# Shaping a nanobody against a Leptospira lipoprotein

The binder covers several helices and a neighbouring loop on a lipoprotein from Leptospira. The helices mix hydrophobic and polar side chains, while the loop carries phenylalanines among acidic residues.

Target sequence: MEKIYVYSSESLEEYPYSNLSSIELEVELFNRDKSEEKKKKIHQGIAFPPEGFKFECGALKELSLSEKADRGLTSVPENMKIEEETLVPKTELELLQCGFLTISAYKEKKIQKIKTKFDEAMDQILSKYPKTEPLSWPILAPQAKRWIYASAEEKESLKSEFISLISESKSQNDEDITELASSILIKSNAYESFSGVCKKLKREMILQIENNTKTNVNVLYNELEAIVIDFPSFEGDNNG

Starting nanobody: EVQLVESGGGLVQAGGSLRLSCVASGITLSNRLIAWYRQPPGNERDWVATIYRDVYDAADSVKGRFTVSRDNAKNTLYLQMNSLEPEDTATYYCWDFAREIWGQGTLVTVSS

This is the structural model for those sequences.
Amino acid sequence: MEKIYVYSSESLEEYPYSNLSSIELEVELFNRDKSEEKKKKIHQGIAFPPEGFKFECGALKELSLSEKADRGLTSVPENMKIEEETLVPKTELELLQCGFLTISAYKEKKIQKIKTKFDEAMDQILSKYPKTEPLSWPILAPQAKRWIYASAEEKESLKSEFISLISESKSQNDEDITELASSILIKSNAYESFSGVCKKLKREMILQIENNTKTNVNVLYNELEAIVIDFPSFEGDNNG
Amino acid sequence: EVQLVESGGGLVQAGGSLRLSCVASGITLSNRLIAWYRQPPGNERDWVATIYRDVYDAADSVKGRFTVSRDNAKNTLYLQMNSLEPEDTATYYCWDFAREIWGQGTLVTVSS
Repeated sequence: MEKIYVYSSESLEEYPYSNLSSIELEVELFNRDKSEEKKKKIHQGIAFPPEGFKFECGALKELSLSEKADRGLTSVPENMKIEEETLVPKTELELLQCGFLTISAYKEKKIQKIKTKFDEAMDQILSKYPKTEPLSWPILAPQAKRWIYASAEEKESLKSEFISLISESKSQNDEDITELASSILIKSNAYESFSGVCKKLKREMILQIENNTKTNVNVLYNELEAIVIDFPSFEGDNNG
Repeated sequence: EVQLVESGGGLVQAGGSLRLSCVASGITLSNRLIAWYRQPPGNERDWVATIYRDVYDAADSVKGRFTVSRDNAKNTLYLQMNSLEPEDTATYYCWDFAREIWGQGTLVTVSS
């Protein structure tokens, strides 16, 4: 049921809505000889102060975002906070502290980031070659190694056995085949070395995360954030 | 331009030690995968060791005798070779994985 509220720095009164015309006239007459600060004002509504406002020093003032949230007049999502009267996302540490992000979920997220960075590093070396070339190295590298250590007589026999190696050589000349075999071994060793270093780094980082049993969120966060998630990079060459 | 320059090679008696250096210019070594290779006389280049940051892997034939380290302030890699054998006689190269760039090499001769 709507009411009429008459307010000033000195008073607050309420009247039934049916009195509106008479109250408006009375307020007008009262105000004719008053300073602005002492003038009466009229608010028509179901409550005073109206929702979203506060009454201070004779005036209606709109609530700040913080005040509206404190009174439940606006919702603040659990993953957000009010900062300088604006909704902003909580930091990752704040999400852990309030429980919106569990320790298990945080660990899982970091492990997935490590796996993604590992995959990117492996993709960099693969992108350097035609896609089928690195796939051939498990077959060709052993053939190349046997070729290099074979005697001249053994090499003649190996030409019929190592069809793939021979077909990729520019000729059936032993020197040409040896040159190709050497190139295959250099590239396959480089790939295996790079892959091995990256796999070791990945395994070590994941173990550090999995083995951290700290229950203090601040300590765990700081220790896990100190883990450097970094793999060799070919696109990140320093240009300066 | 990117360059790798090896040094420290020479003649040494079996059982001796030698430290090779690889100085880089045009790249910063701190986060690069670098390898040492060697080419014995009359033979092909063989992998010796690979280093990334503080982690290295080495060929079985040199494990326990050779170690790899770096000095990032000098942009330099080191190969410390101990208990040298005549079979270690080779020209030693450093190789940058990312750019596939070789140094000029440094000759190590191990006398019996």

Every structure and effect on binding here is computed, not measured. Residues are numbered sequentially along each chain, not by an antibody scheme. Each design modifies the working design, the best one so far.

## 1. D57L

Q: If we swap in D57L, does the binder hold the target any differently?

A: Yes, it is predicted to hold on better. In CDR2, Asp57 has no steady contact, whereas leucine rests against the target's Ser193, Gly196 and Val197. A nonpolar side chain probably suits this uncharged patch better than a carboxylate. Binder Tyr52 also gains a hydrogen bond to the backbone of target Phe231. D57L is kept.

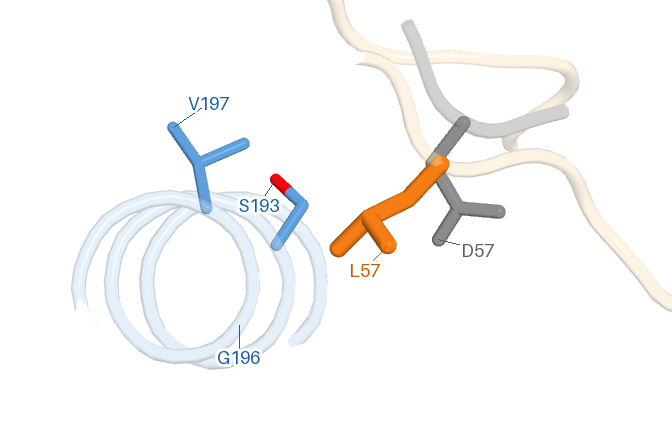
D57L beside target Ser193, Gly196 and Val197, with the old side chain gray, the new one orange and target residues blue. Dashes in these pictures mark polar contacts in a single prediction; the text counts only contacts that most of the models share.

## 2. T50R/Y52F

Q: How would binding shift with T50R/Y52F?

A: It would likely weaken sharply. In CDR2, Thr50 hydrogen-bonds to target Ser193, and Tyr52 lies against target Val197, Leu201, Phe231 and Pro232. The mutations remove both hydroxyls and add a bulky charge. No reliable pose emerges, so neither can be singled out.

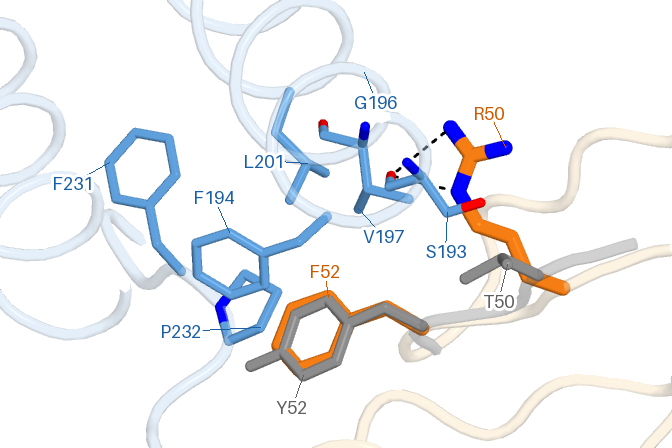
T50R/Y52F with target Ser193, Val197, Phe231 and Pro232.

## 3. S30R

Q: Were the binder to carry S30R, how would it fare against the working design?

A: Likely on par. Ser30 in CDR1 has no lasting contact, and arginine only grazes target Gly240, finding no acidic partner. Serine stays.

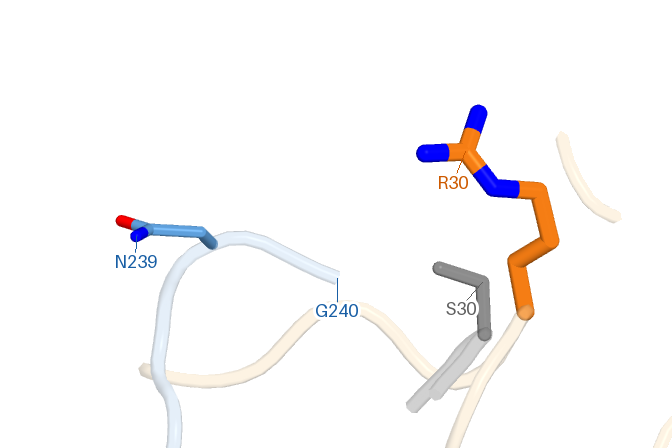
S30R with target Asn239 and Gly240.

## 4. L33I/V55T

Q: Does swapping in L33I/V55T change the binder's hold?

A: Not really, by prediction. In CDR1, isoleucine keeps Leu33's contact with target Phe194 but loses Pro232. In CDR2, Thr55 retains target Lys200 and Leu201 and adds Val197, which binder Tyr52 releases. These similarly sized replacements seem merely to redistribute contacts, and neither is kept.

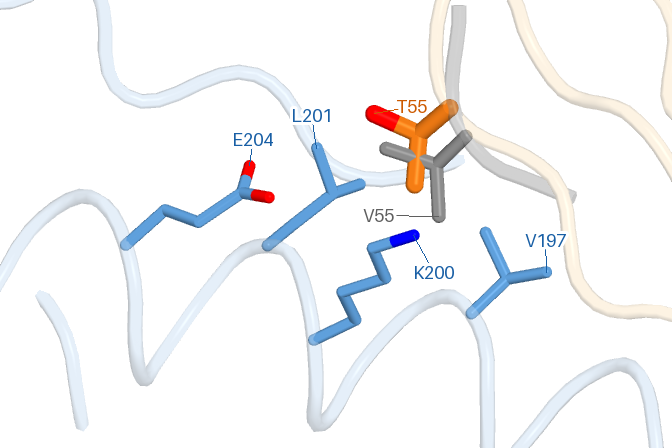
V55T with target Val197, Lys200, Leu201 and Glu204.

## 5. R53E/E100F

Q: How would binding respond to R53E/E100F?

A: It would probably fall steeply. Glu100 in CDR3 forms a salt bridge with target Lys128, which phenylalanine cannot replace. Arg53 in CDR2 brushes target Asp230, which might repel glutamate. Either could matter, but the variant has no dependable pose.

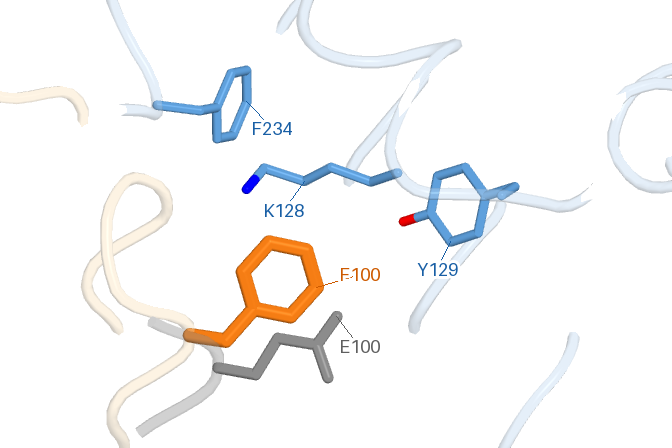
E100F with target Lys128, Tyr129 and Phe234.

## 6. R99A

Q: How would a binder carrying R99A compare with the working design?

A: Probably about level. Neither side chain at this CDR3 position steadily touches the target. Binder Phe97 loses contact with target Ile125, and binder Glu100 its close fit against target Lys128, at little apparent cost. Arginine stays.

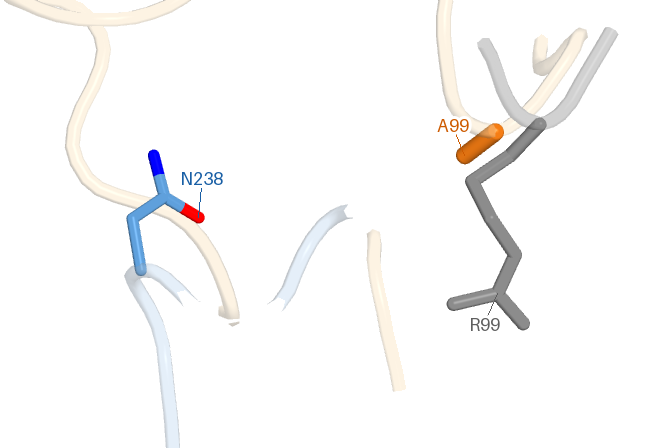
R99A with target Asn238.

## 7. L33P/R53L

Q: With L33P/R53L swapped in, does the binder hold on differently?

A: Yes, it is predicted to lose much of its hold. Binder Leu33 sits against target Phe194 and Pro232. Proline may distort the strand there, while leucine at 53 removes a positive charge near target Asp230. Without a trustworthy pose, the cause remains open.

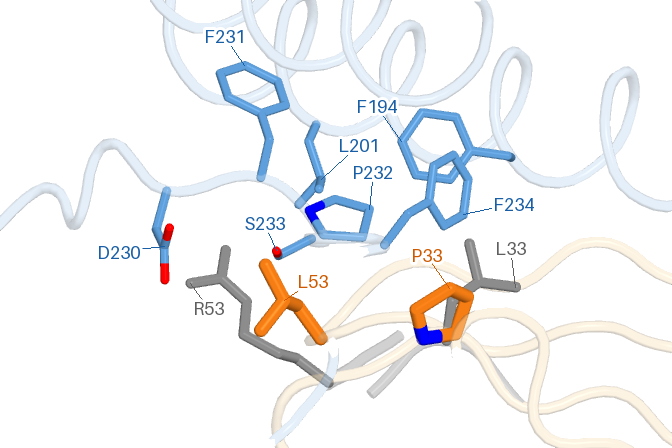
L33P/R53L laid onto the earlier design's pose, with target Phe194, Asp230 and Pro232.

## 8. L33G/T50L

Q: What would happen to binding with L33G/T50L?

A: It would likely become far weaker. Glycine removes the side chain facing target Phe194, and leucine cannot reproduce Thr50's hydrogen bond to target Ser193. Lost packing or crowding could be responsible, though the variant cannot be placed reliably.

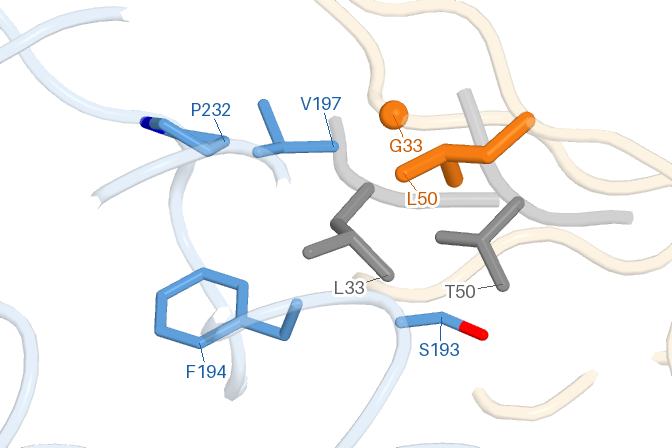
L33G/T50L with target Ser193, Phe194, Val197 and Pro232.

## 9. T50D/R53Y

Q: Were the binder to carry T50D/R53Y, how would it fare?

A: Likely far worse than the working design. Aspartate puts a charge where binder Thr50 meets target Ser193, and tyrosine replaces the arginine near target Asp230. No convincing pose results. Every replacement of Thr50 so far accompanies a large predicted loss, but always alongside another mutation.

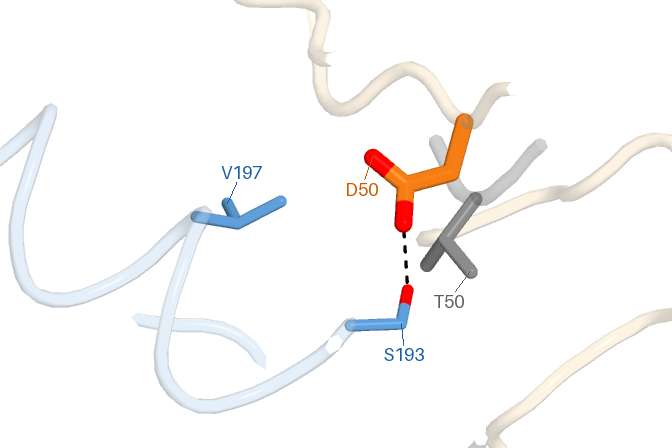
T50D with target Ser193 and Val197.

## 10. Y52V

Q: If we swap in Y52V, does the hold change?

A: Yes, the modelled hold improves. Valine keeps target Val197 and Pro232, gives up Leu201 and Phe231, and reaches Phe194 as the pose shifts. The smaller side chain may let the binder settle better against the helix.

Binder Leu33 trades target Pro232 for Ala190, while binder Trp47 and Arg53 gain hydrogen bonds to target Asn189 and the Phe231 backbone, respectively. Target Ser193 loses its contact with Trp47 and its hydrogen bond to Thr50, so that bond appears dispensable. Y52V joins D57L in the working design.

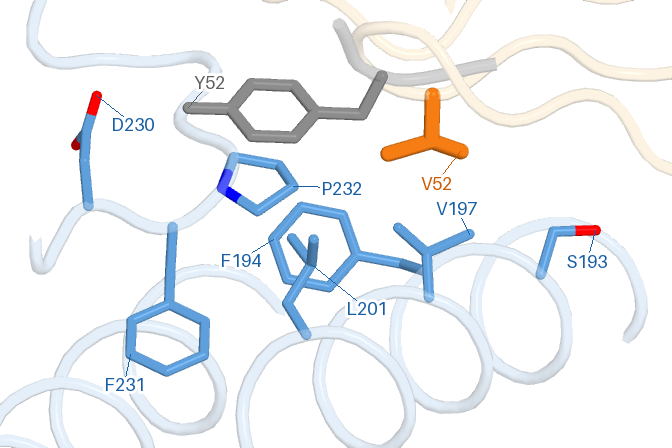
Y52V with target Phe194, Val197, Phe231 and Pro232.

## 11. L33F

Q: How would binding shift if the binder took on L33F?

A: It would likely weaken greatly. Phenylalanine keeps target Ala190 and Phe194 and adds Ser193 and Phe234. However, binder Trp47 loses its hydrogen bond to target Asn189, and binder Arg53 no longer rests on target Phe231. The rigid ring may gain its contacts by disturbing the surrounding fit.

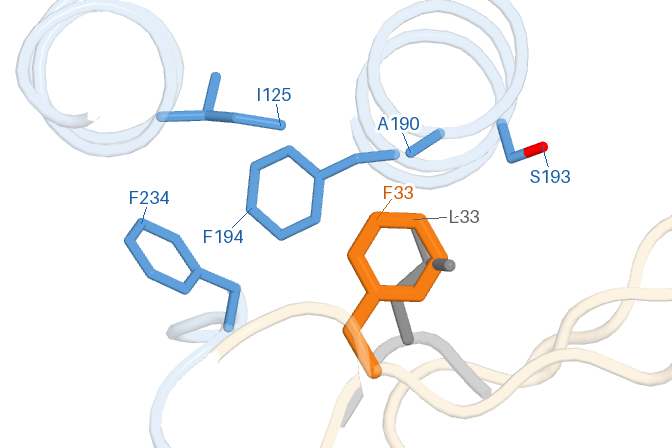
L33F with target Ala190, Ser193, Phe194 and Phe234.

## 12. L33M/D54E

Q: How would a binder with L33M/D54E fare against the working design?

A: Likely better. Methionine keeps target Ala190 and Phe194 and adds Phe234, with which it also forms a backbone-to-backbone hydrogen bond. Binder Ser30 now hydrogen-bonds to target Asp237, although binder Arg53 and Glu100 lose packing against target Phe231 and Lys128, respectively.

A flexible chain may fit where a ring does not. Position 54 in CDR2 makes no steady contact either way, but neither mutation is tested alone. Both are carried forward.

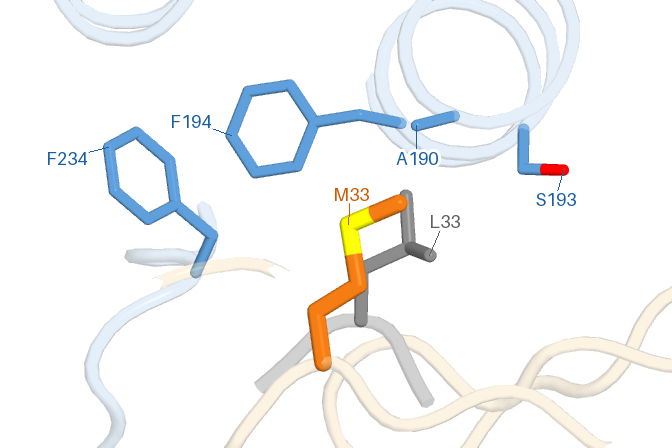
L33M with target Ala190, Phe194 and Phe234.

## 13. V55T

Q: Does V55T alone alter the binder's hold?

A: Not really; the predicted hold is much the same. Threonine resembles valine in shape and likewise touches target Val197, with no evident gain from its hydroxyl. Valine stays.

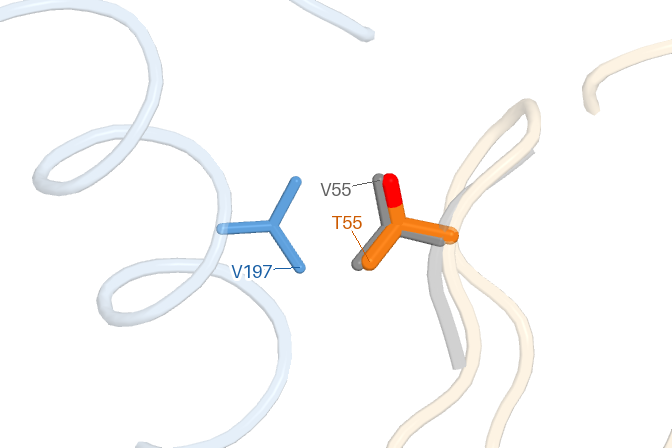
V55T with target Val197.

## 14. V52S/F97N

Q: How would binding change with V52S/F97N?

A: It would probably weaken severely. Binder Val52 meets target Phe194, Val197 and Pro232, while Phe97 in CDR3 nestles among target Ile125, Lys128, Tyr129, Ala190 and Phe234. With both made polar, the binder is modelled elsewhere, Ser52 hydrogen-bonding to target Glu78 and Asn97 to target Met80 and Lys90. This suggests that the original site depends on hydrophobic contact.

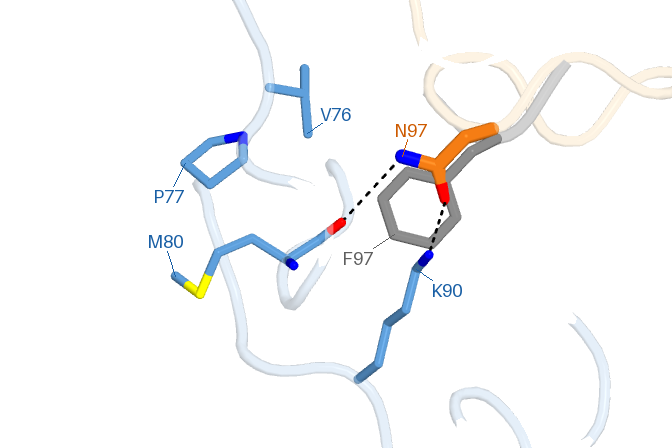
F97N with target Val76, Pro77, Met80 and Lys90, the old binder laid onto the new pose.

## 15. V55S/F97Q

Q: Were the binder to carry V55S/F97Q, how would it compare?

A: Likely far worse than the working design. Serine still touches target Val197. Glutamine keeps target Phe234 and hydrogen-bonds through its backbone to Lys128, but loses Ile125, Tyr129 and Ala190. Binder Ser30 also releases target Asp237. Losing the aromatic ring is a plausible cause, though V55S may contribute.

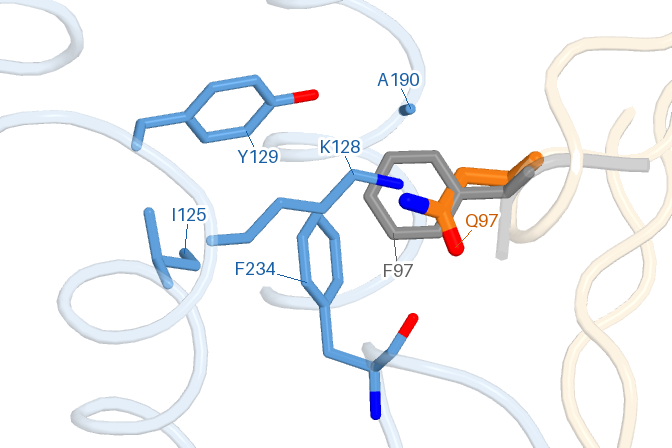
F97Q with target Ile125, Lys128, Tyr129, Ala190 and Phe234.

## The final design

The best design carries L33M/Y52V/D54E/D57L and is predicted to bind far better than the start, with a confidently modelled interface.

Final sequence: EVQLVESGGGLVQAGGSLRLSCVASGITLSNRMIAWYRQPPGNERDWVATIVREVYLAADSVKGRFTVSRDNAKNTLYLQMNSLEPEDTATYYCWDFAREIWGQGTLVTVSS

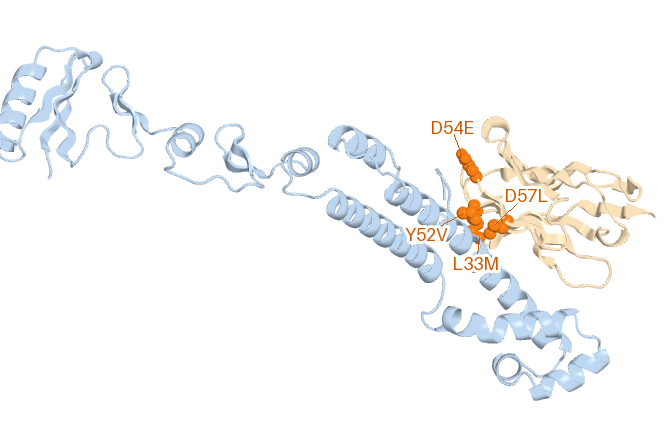
The final complex, with the target pale blue, the binder pale orange and the side chains of L33M/Y52V/D54E/D57L as orange spheres.

## What this target wants

The predictions favor hydrophobic side chains of suitable size along target Ala190, Ser193, Phe194 and Val197: flexible methionine at binder position 33, compact valine at 52 and leucine at 57. They also favor keeping aromatic Phe97 and small, neutral Thr50, although both are changed only in pairs.

Around this core, the favored design places binder Arg53 against target Asp230, binder Glu100 against target Lys128, and the polar CDR1 residues Ser30 and Asn31 against target Asp237. Framework Trp47 hydrogen-bonds to target Asn189. Binder position 55 accepts threonine, and 99 accepts alanine.

The predictions argue against phenylalanine at 33 and, from paired mutations only, against proline or glycine there, bulk or charge at 50, polar residues at 52 and 97, and giving up the complementary charges at 53 and 100.